The target is a bacterial protein annotated as resembling a nucleotidyltransferase substrate-binding protein, and the chain used here may be a single domain of it. Its binding site is a largely helical surface bordered by loops. Every binding outcome and structure described here comes from computation, and none has been measured.

Target sequence: MNNPMRWKQRFENFTNAYQKLIMVVEYKNLKSDEIAKMALIQAFEFTFELVWKTLKDYMEEEGFEVNSPKAVLRQAYQANYISNGDVWMEALKKRNNTVHNYDASLMEETVNFIIDDFYPALKEWYLAFSERR

The starting design is an 83-residue minibinder: SEDEEEKEKEIEKLIKKLLKALRKKDFDKMEELMEKIMKILGVDPREIQKMIKKFRRERDDADKAIWDFLYFVLPKIEKKRQQ

Predicted structure:
Amino acid sequence: MNNPMRWKQRFENFTNAYQKLIMVVEYKNLKSDEIAKMALIQAFEFTFELVWKTLKDYMEEEGFEVNSPKAVLRQAYQANYISNGDVWMEALKKRNNTVHNYDASLMEETVNFIIDDFYPALKEWYLAFSERR
Amino acid sequence: SEDEEEKEKEIEKLIKKLLKALRKKDFDKMEELMEKIMKILGVDPREIQKMIKKFRRERDDADKAIWDFLYFVLPKIEKKRQQ
């Protein structure tokens, strides 16, 4: 009863956060706005966490045993629940790095990665999993 | 204006401290910083009180609470820039 709905509930939480992330990504002066960049990085960290935990819940319902973000992402790629595994593995690396510092050059690199690579991958994943809901 | 630029730079500094406090799970510091940011933005004191009470109830999901807070403050900062 509760297990089949767990990933759908987490996906709904993701959807709410994702819609807010869209508005930050679409700020016209985002790359020159230090506050918007910090908000985007927080949105990235929160939405990324929700994605891998949603995937974990989904795959556990399918019978897989996946116990770390890296294992979840690898299995999700093998199962075609995400495409372009390199982007998702880079997201994991970026997430781990932002936990440790907000160095100015690392922040710019992370913002560019979010805009150019992560957000397109996130949009693709959202659309795919909306179909499964 | 020059006053609004100084306020924005202070808010930027406070947000950096807020995100550092989030990583340390320093909830009292997070509350203090959220309140300071909202006061600089001119948020109504009753609304500030409501938001702090809400944050206290949601401490178990602090990443979400801080993301929601940043989403709340961004439009207010943008509005002040247009003034």

The site has a nonpolar middle that includes target Val24, Ile35, Met38, Ala39, Ala43 and Phe46. Around it lie target Lys20, Gln42, the acidic Asp33, Glu34, Glu45 and Glu49, and a loop bearing Val99 and Tyr102. The binder meets this surface with helices 1 and 4. Each trial edits the best design so far, called the reference, which is replaced only when a variant improves on it.

The first trial, Lys64Gln/Arg81Phe, alters helix 4, where Lys64 rests on target Phe46 and Arg81 forms a salt bridge with target Asp33. With these edits, the binder is predicted to bind much less strongly. Gln64 still meets Phe46, but Phe81 finds no stable partner. The lost charge pair is a plausible cause, although the edits are not tested separately.

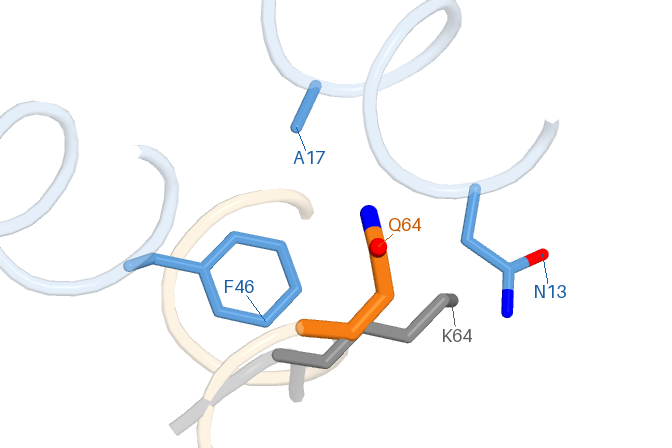
Lys64Gln beside target Asn13, Ala17 and Phe46, with the old side chain gray, the new one orange and target residues blue. The close-ups each come from a single predicted structure, whose polar contacts are dashed; the text goes by what most predictions agree on, which may be fewer bonds.

Ile77Tyr/Arg81Asn replaces an isoleucine lying against target Ile35, together with the same arginine. Under this pair, predicted binding is far worse. Neither new side chain keeps a steady hold on the target, so this end of helix 4 gives up both nonpolar packing and its salt bridge, and either loss may matter.

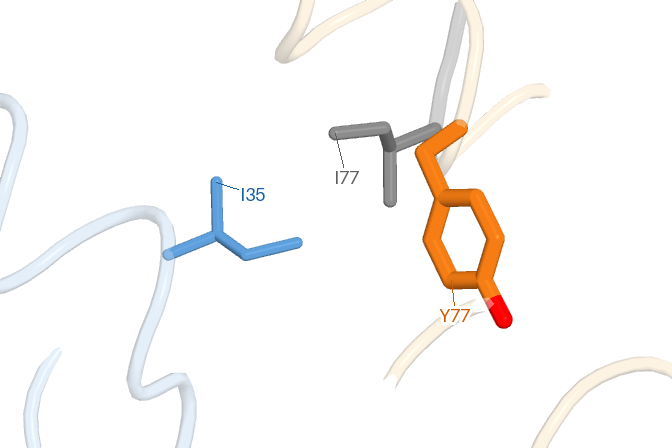
Ile77Tyr next to target Ile35.

In Ile11Phe/Asp63Arg/Pro75Phe, Ile11 starts against target Ile35 and Pro75 grazes target Tyr27, while Asp63 makes a backbone hydrogen bond to target Gln42 and sits near the like-charged Glu49. The computed effect is about neutral, and the reference stays. Phe11 keeps Ile35, Phe75 reaches target Met23, and Arg63 pairs with target Glu45 and lies on Phe46. These gains may be offset by packing lost at binder Leu74 and Ile77.

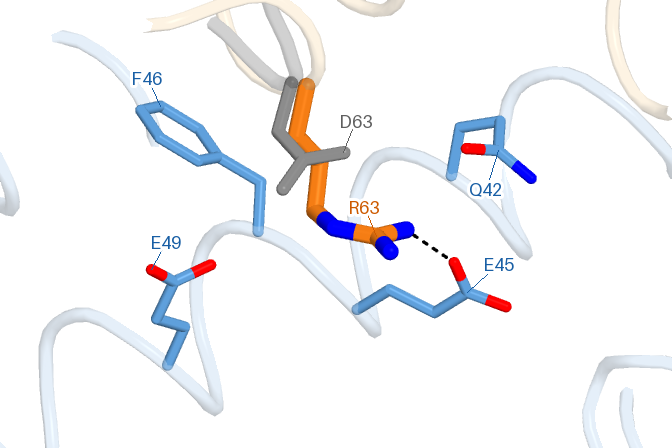
Asp63Arg among target Gln42, Glu45, Phe46 and Glu49.

Leu22Lys/Ile40Thr/Glu78Gln changes a helix 1 leucine that only brushes target Gln42, plus residues in helices 2 and 4 with no lasting target contact. Modelled in the complex, this variant appears to be a stronger binder, and it becomes the reference. Lys22 hydrogen-bonds to Gln42 and forms a salt bridge with target Glu45, Gln78 settles on target Tyr27, and Thr40 remains off the interface. Adding a positive charge and removing a negative one plausibly suits this acidic site, though no single edit can be credited.

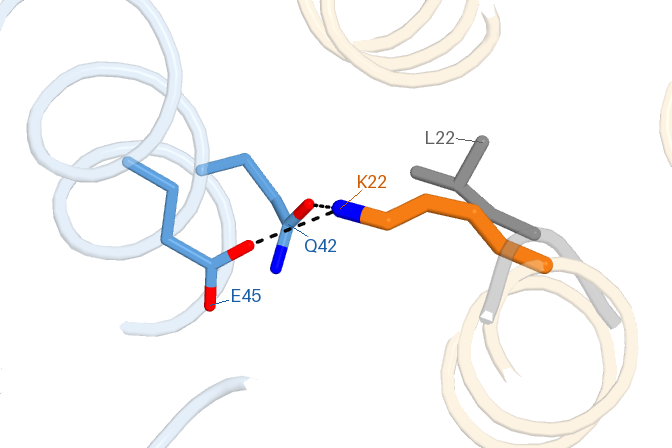
Leu22Lys with target Gln42 and Glu45.

Leu19Lys/Arg23Asn/Arg81Thr again edits the partner of target Asp33, along with two helix 1 residues. Leu19 lies against target Met38, Gln42 and Tyr102, and Arg23 packs and hydrogen-bonds with target Tyr102 and Val99, the latter through its backbone. Relative to the reference, the set greatly weakens the predicted association. Lys19 pairs with target Glu45 but leaves Met38, Asn23 lets go of the loop, and Thr81 loses Asp33. The new salt bridge apparently cannot repay these losses.

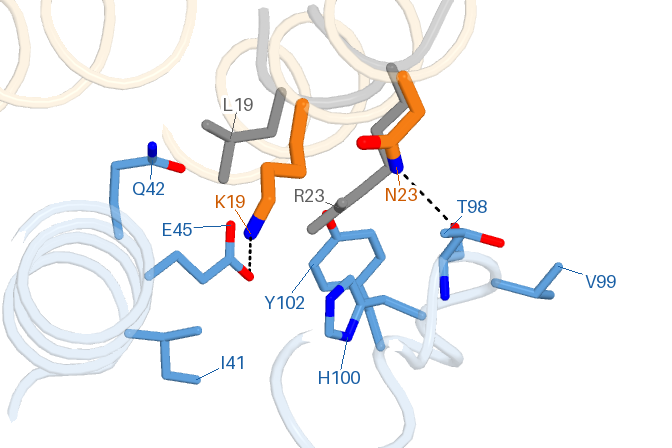
Leu19Lys and Arg23Asn near target Gln42, Glu45, Val99 and Tyr102.

Ile15Leu/Ile66Asn/Leu74Ile concerns aliphatic residues: Ile15 touches target Ile35 and Met38, Ile66 touches Gln42, and Leu74 touches Val24, Ile35 and Ala36. The variant falls far below the reference in predicted binding. Leu15 retains only Ile35, Ile74 shifts to target Ala39, and Asn66 hydrogen-bonds to Gln42 while binder Lys22 ceases to. Leucine and isoleucine branch differently, so the result may reflect side-chain shape as well as the added polarity.

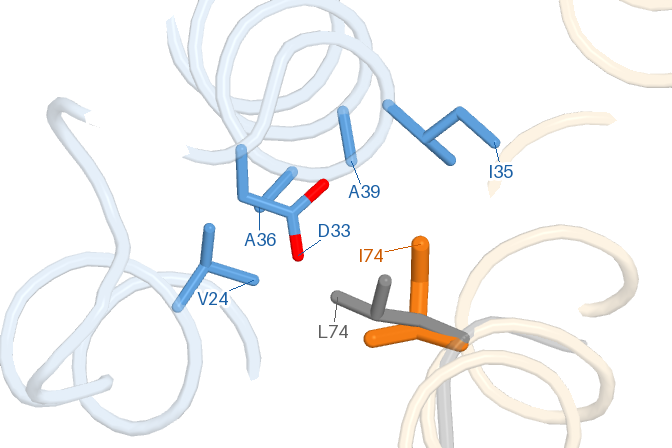
Leu74Ile among target Val24, Ile35, Ala36 and Ala39.

In Glu12Asn/Lys64Glu/Trp67Glu, the original Glu12 lies against target Glu34 and Ile35, Lys64 is on Phe46, and Trp67 spans Lys20, Leu21, Val24, Ala39, Ala43 and Phe46. So edited, the binder is expected to hold the target far less tightly. Asn12 hydrogen-bonds to Glu34 and Glu64 stays on Phe46, but Glu67 reaches only target Ala17, Lys20 and Phe46. A carboxylate is probably a poor occupant of this mostly nonpolar hollow, since shedding its water is costly.

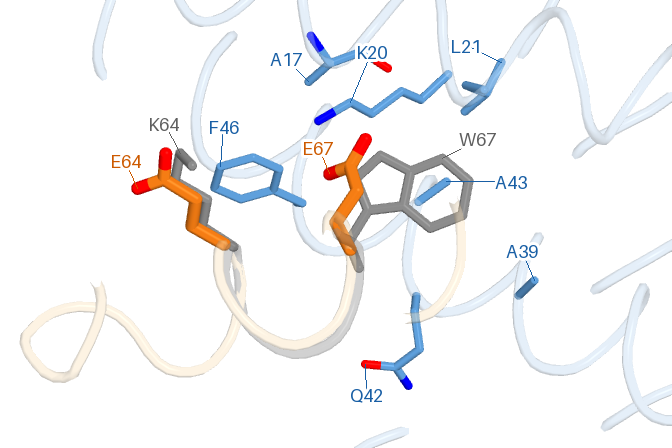
Trp67Glu and Lys64Glu facing target Ala17, Lys20, Ala43 and Phe46.

Trp67Arg/Asp68Tyr/Arg81Met edits the same tryptophan and both helix 4 salt bridges, from Asp68 to target Lys20 and from Arg81 to target Asp33. Predicted binding is much worse under these edits. The binder cannot be placed with confidence, so no new contacts can be assigned. The outcome is consistent with position 67 disfavoring either charge, but does not isolate that effect.

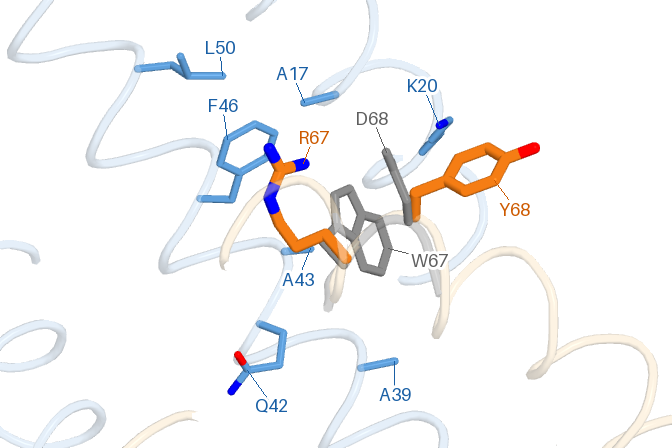
Trp67Arg and Asp68Tyr, with the variant laid onto the reference pose, near target Lys20, Ala43 and Phe46.

Arg23Asn/Leu74Trp changes the arginine on the target's Val99 loop and the leucine against target Val24, Ile35 and Ala36. The computed effect on binding is unfavorable. Asn23 keeps just a hydrogen bond to target Tyr102, while Trp74 retains Ile35 and Ala36 and trades Val24 for Tyr27. Reduced coverage of the loop may contribute, as may an imperfect fit of the larger ring.

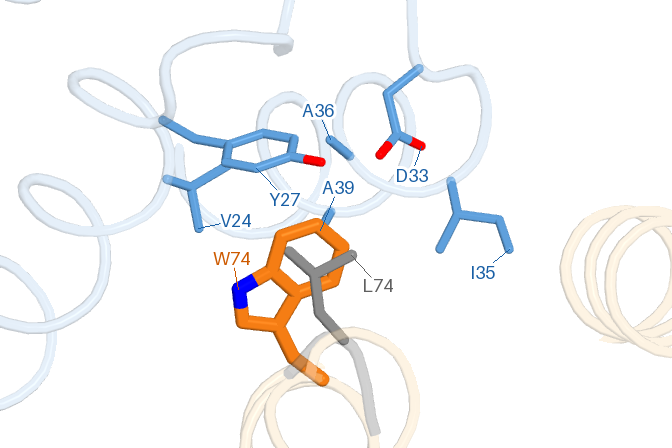
Leu74Trp beside target Val24, Tyr27, Ile35 and Ala36.

Leu70Trp/Gln78Ile acts on helix 4, where Leu70 meets target Ala39 and Gln42, and Gln78 meets target Tyr27. The modelled variant seems a much weaker binder. Ile78 stays on Tyr27, and Trp70 extends its reach to target Ile35 and Met38. However, binder Trp67 loses target Val24, and Arg23 loses its backbone hydrogen bond. The bulky ring may disturb the seating of its neighbors even as it touches more of the target.

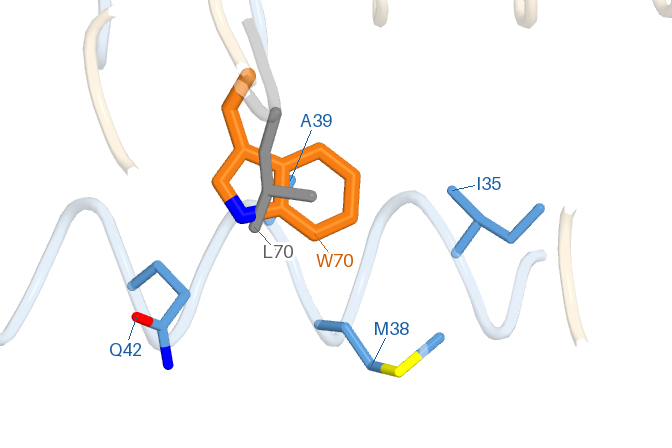
Leu70Trp against target Ile35, Met38, Ala39 and Gln42.

Arg23Glu/Tyr71Phe reverses the charge beside the Val99 loop and removes the hydroxyl from a tyrosine that rests on target Lys20 and Met23. Compared with the reference, the predicted association is greatly weakened. Glu23 hydrogen-bonds to target Thr98 but lies close to Glu45, where repulsion is likely. Phe71 touches target Lys20 and Val24, while binder Trp67 slips away from Val24 and Ala39.

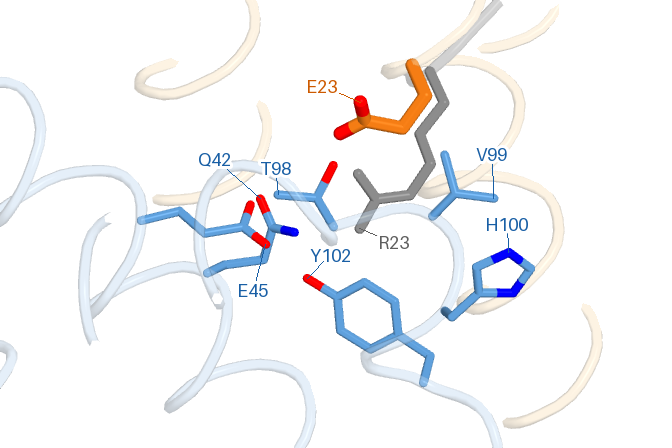
Arg23Glu near target Glu45, Thr98, Val99 and Tyr102.

Ile15Leu/Arg23Lys/Lys64Ile edits the residues facing target Ile35 and Met38, the Val99 loop, and Phe46, respectively. In predicted binding, it trails the reference by a wide margin. All of those partners are retained, and Lys23 hydrogen-bonds to the backbone of target Thr98 and Val99. The contacts offer no explanation for the decline.

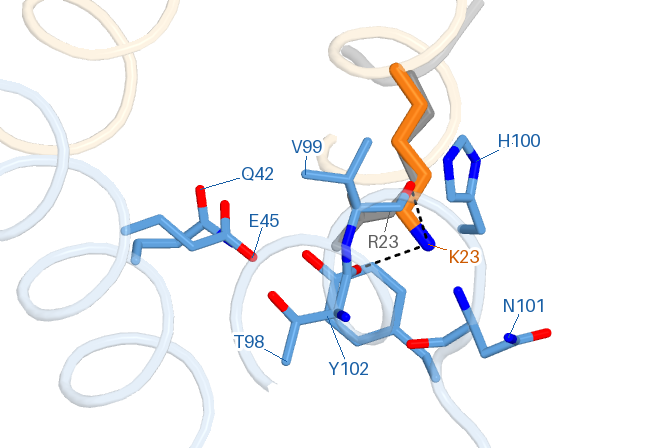
Arg23Lys beside target Thr98, Val99 and Tyr102.

Ile11Glu/Arg23Leu/Tyr71Glu replaces an isoleucine now only skimming target Ile35, the loop-binding arginine, and the tyrosine on target Lys20 and Met23. With this set, the binder is predicted to bind far less strongly. Glu11 remains marginal, Leu23 lies along the loop without hydrogen bonds, and Glu71 forms a salt bridge with Lys20. That pairing may be a poor exchange for aromatic packing, although the other edits could share the cost.

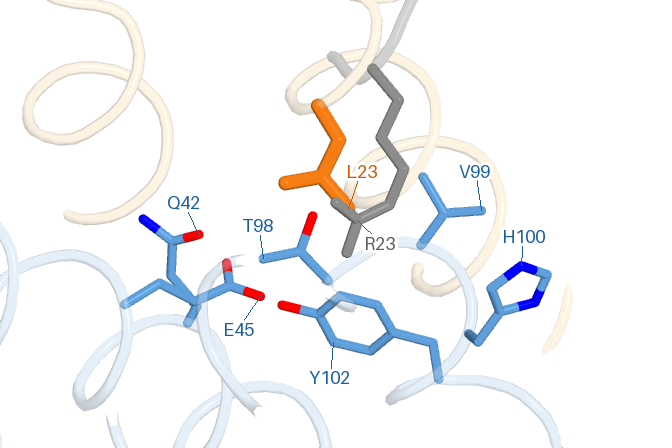
Arg23Leu alongside target Thr98, Val99 and Tyr102.

Arg23Glu/Gln78Leu combines the charge reversal at the loop with a change to the glutamine on target Tyr27. Under this combination, computed binding is worse. Leu78 preserves the Tyr27 contact, whereas Glu23 leaves the loop and again sits near target Glu45. Position 23 is therefore the likelier source, though the drop with lysine warns that charge may not be the whole explanation.

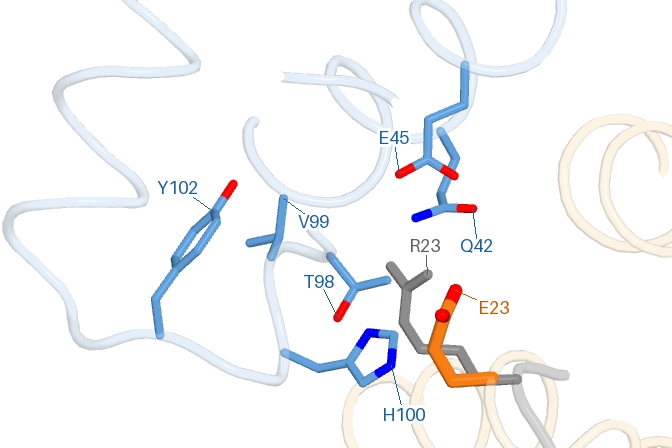
Arg23Glu with target Glu45, Val99 and Tyr102.

In Leu19Asn/Asp63Met/Tyr71Phe, Leu19 initially covers target Met38, Gln42 and Tyr102, Asp63 lies on Phe46 near Glu45, and Tyr71 rests on Lys20 and Met23. The predicted effect is strongly unfavorable. Met63 packs along target Glu45, Phe46 and Glu49, but Asn19 offers only a hydrogen bond to Gln42, and Phe71 retains only Lys20. Binder Trp67 loses Val24 and Ala39, as in the earlier Tyr71Phe variant, which suggests that the hydroxyl helps to seat helix 4.

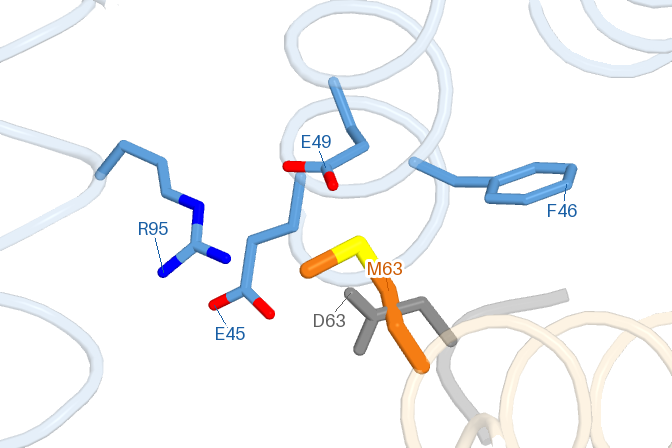
Asp63Met near target Glu45, Phe46 and Glu49.

Glu12Pro/Asp68Leu/Tyr71Leu changes the glutamate beside target Glu34 and Ile35, the aspartate paired with target Lys20, and the same tyrosine. In the model, this variant looks a far weaker binder. Pro12 keeps Ile35, Leu68 scarcely reaches Lys20, and Leu71 keeps Lys20 but not target Met23. Proline, which lacks a backbone amide hydrogen, may strain helix 1, and the loss of the tyrosine may add to the cost.

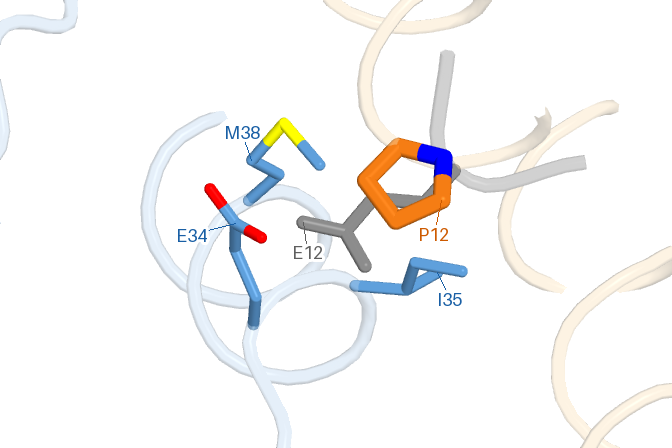
Glu12Pro beside target Glu34, Ile35 and Met38.

Asp63Gln/Trp67Phe edits the aspartate near target Glu45 and Phe46, and the tryptophan spread between target Lys20 and Phe46. Relative to the reference, the pair strengthens the predicted association, and it is carried forward. Gln63 hydrogen-bonds to both the side chain and backbone of target Gln42, and packs against Glu45 and Phe46 without charge repulsion. Phe67 sits among target Ala17, Lys20, Ala43 and Phe46. The smaller ring may make room for binder Tyr71, which now reaches Val24 and hydrogen-bonds to the Ala39 backbone. The gain, which cannot be divided between the edits, comes despite loss of the binder's Asp68 salt bridge, Arg23 backbone hydrogen bond and Gln78 packing.

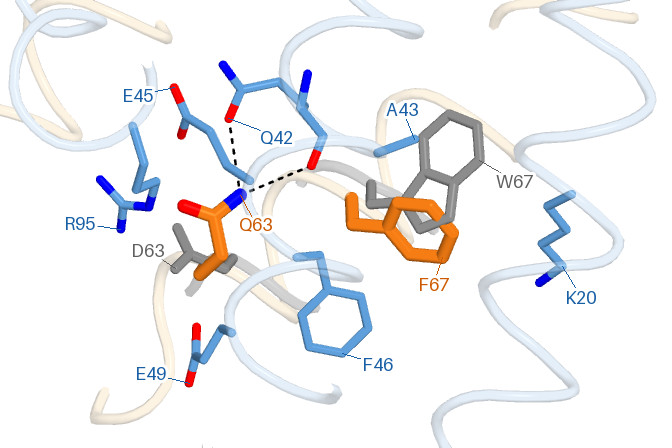
Trp67Phe and Asp63Gln among target Lys20, Gln42, Ala43, Glu45 and Phe46.

Glu12Ile/Lys17Arg/Leu19Val alters helix 1, where Glu12 meets target Glu34 and Ile35, Lys17 has no steady partner, and Leu19 meets target Met38 and Gln42. The variant roughly matches the reference in predicted binding and is not adopted. Ile12 adds packing on Met38, Arg17 stays unengaged, and Val19 turns to target Asn101. Relief of the repulsion with Glu34 may balance the packing surrendered at position 19.

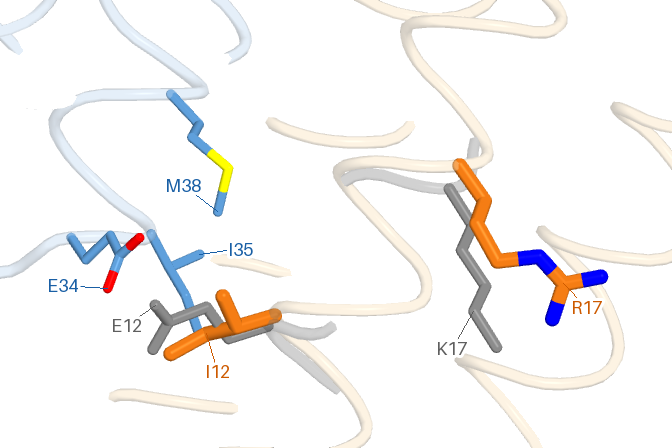
Glu12Ile and Lys17Arg, shown with target Glu34, Ile35 and Met38.

The best design overall thus carries Leu22Lys/Ile40Thr/Asp63Gln/Trp67Phe/Glu78Gln. It is predicted to bind far better than the starting design, and its interface is modelled with confidence.

Final sequence: SEDEEEKEKEIEKLIKKLLKAKRKKDFDKMEELMEKIMKTLGVDPREIQKMIKKFRRERDDAQKAIFDFLYFVLPKIQKKRQQ

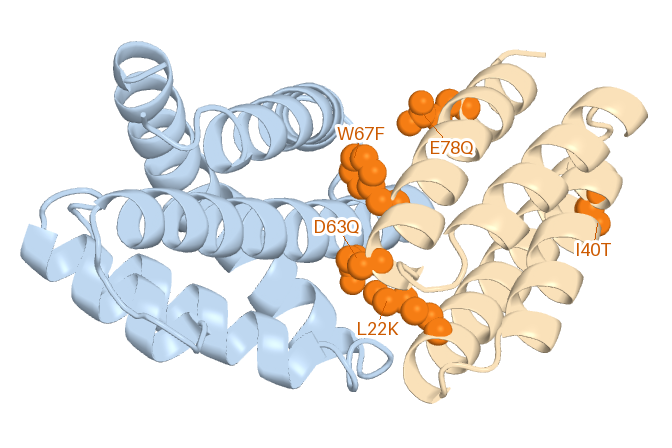
The whole final complex, with the target pale blue, the binder pale orange and side chains that differ from the start as orange spheres.

The predictions favor a nonpolar center built on binder helix 4, with the caveat that every trial changes several positions together. Position 67 suits an aromatic ring against target Ala43 and Phe46, with phenylalanine in the best design and tyrosine beside it at 71. Leucines at 70 and 74 and isoleucines at 15 and 77 cover the surface around target Ile35, Met38 and Ala39, and position 19 fares best when aliphatic.

At the rim, the favored binder residues are Lys22 toward target Glu45, a neutral Gln63 toward Gln42, Arg23 on the Val99 loop and Arg81 toward Asp33. Lys64, on target Phe46, is also worth keeping, since every variant replacing it is predicted to be weaker. The predictions argue against charge at 67, tryptophan at 70 or 74, proline at 12, polar residues at 19, and any tested replacement of Ile15, Arg23, Tyr71 or Arg81. They also suggest that a new salt bridge or wider contact is not enough when the established packing is disturbed.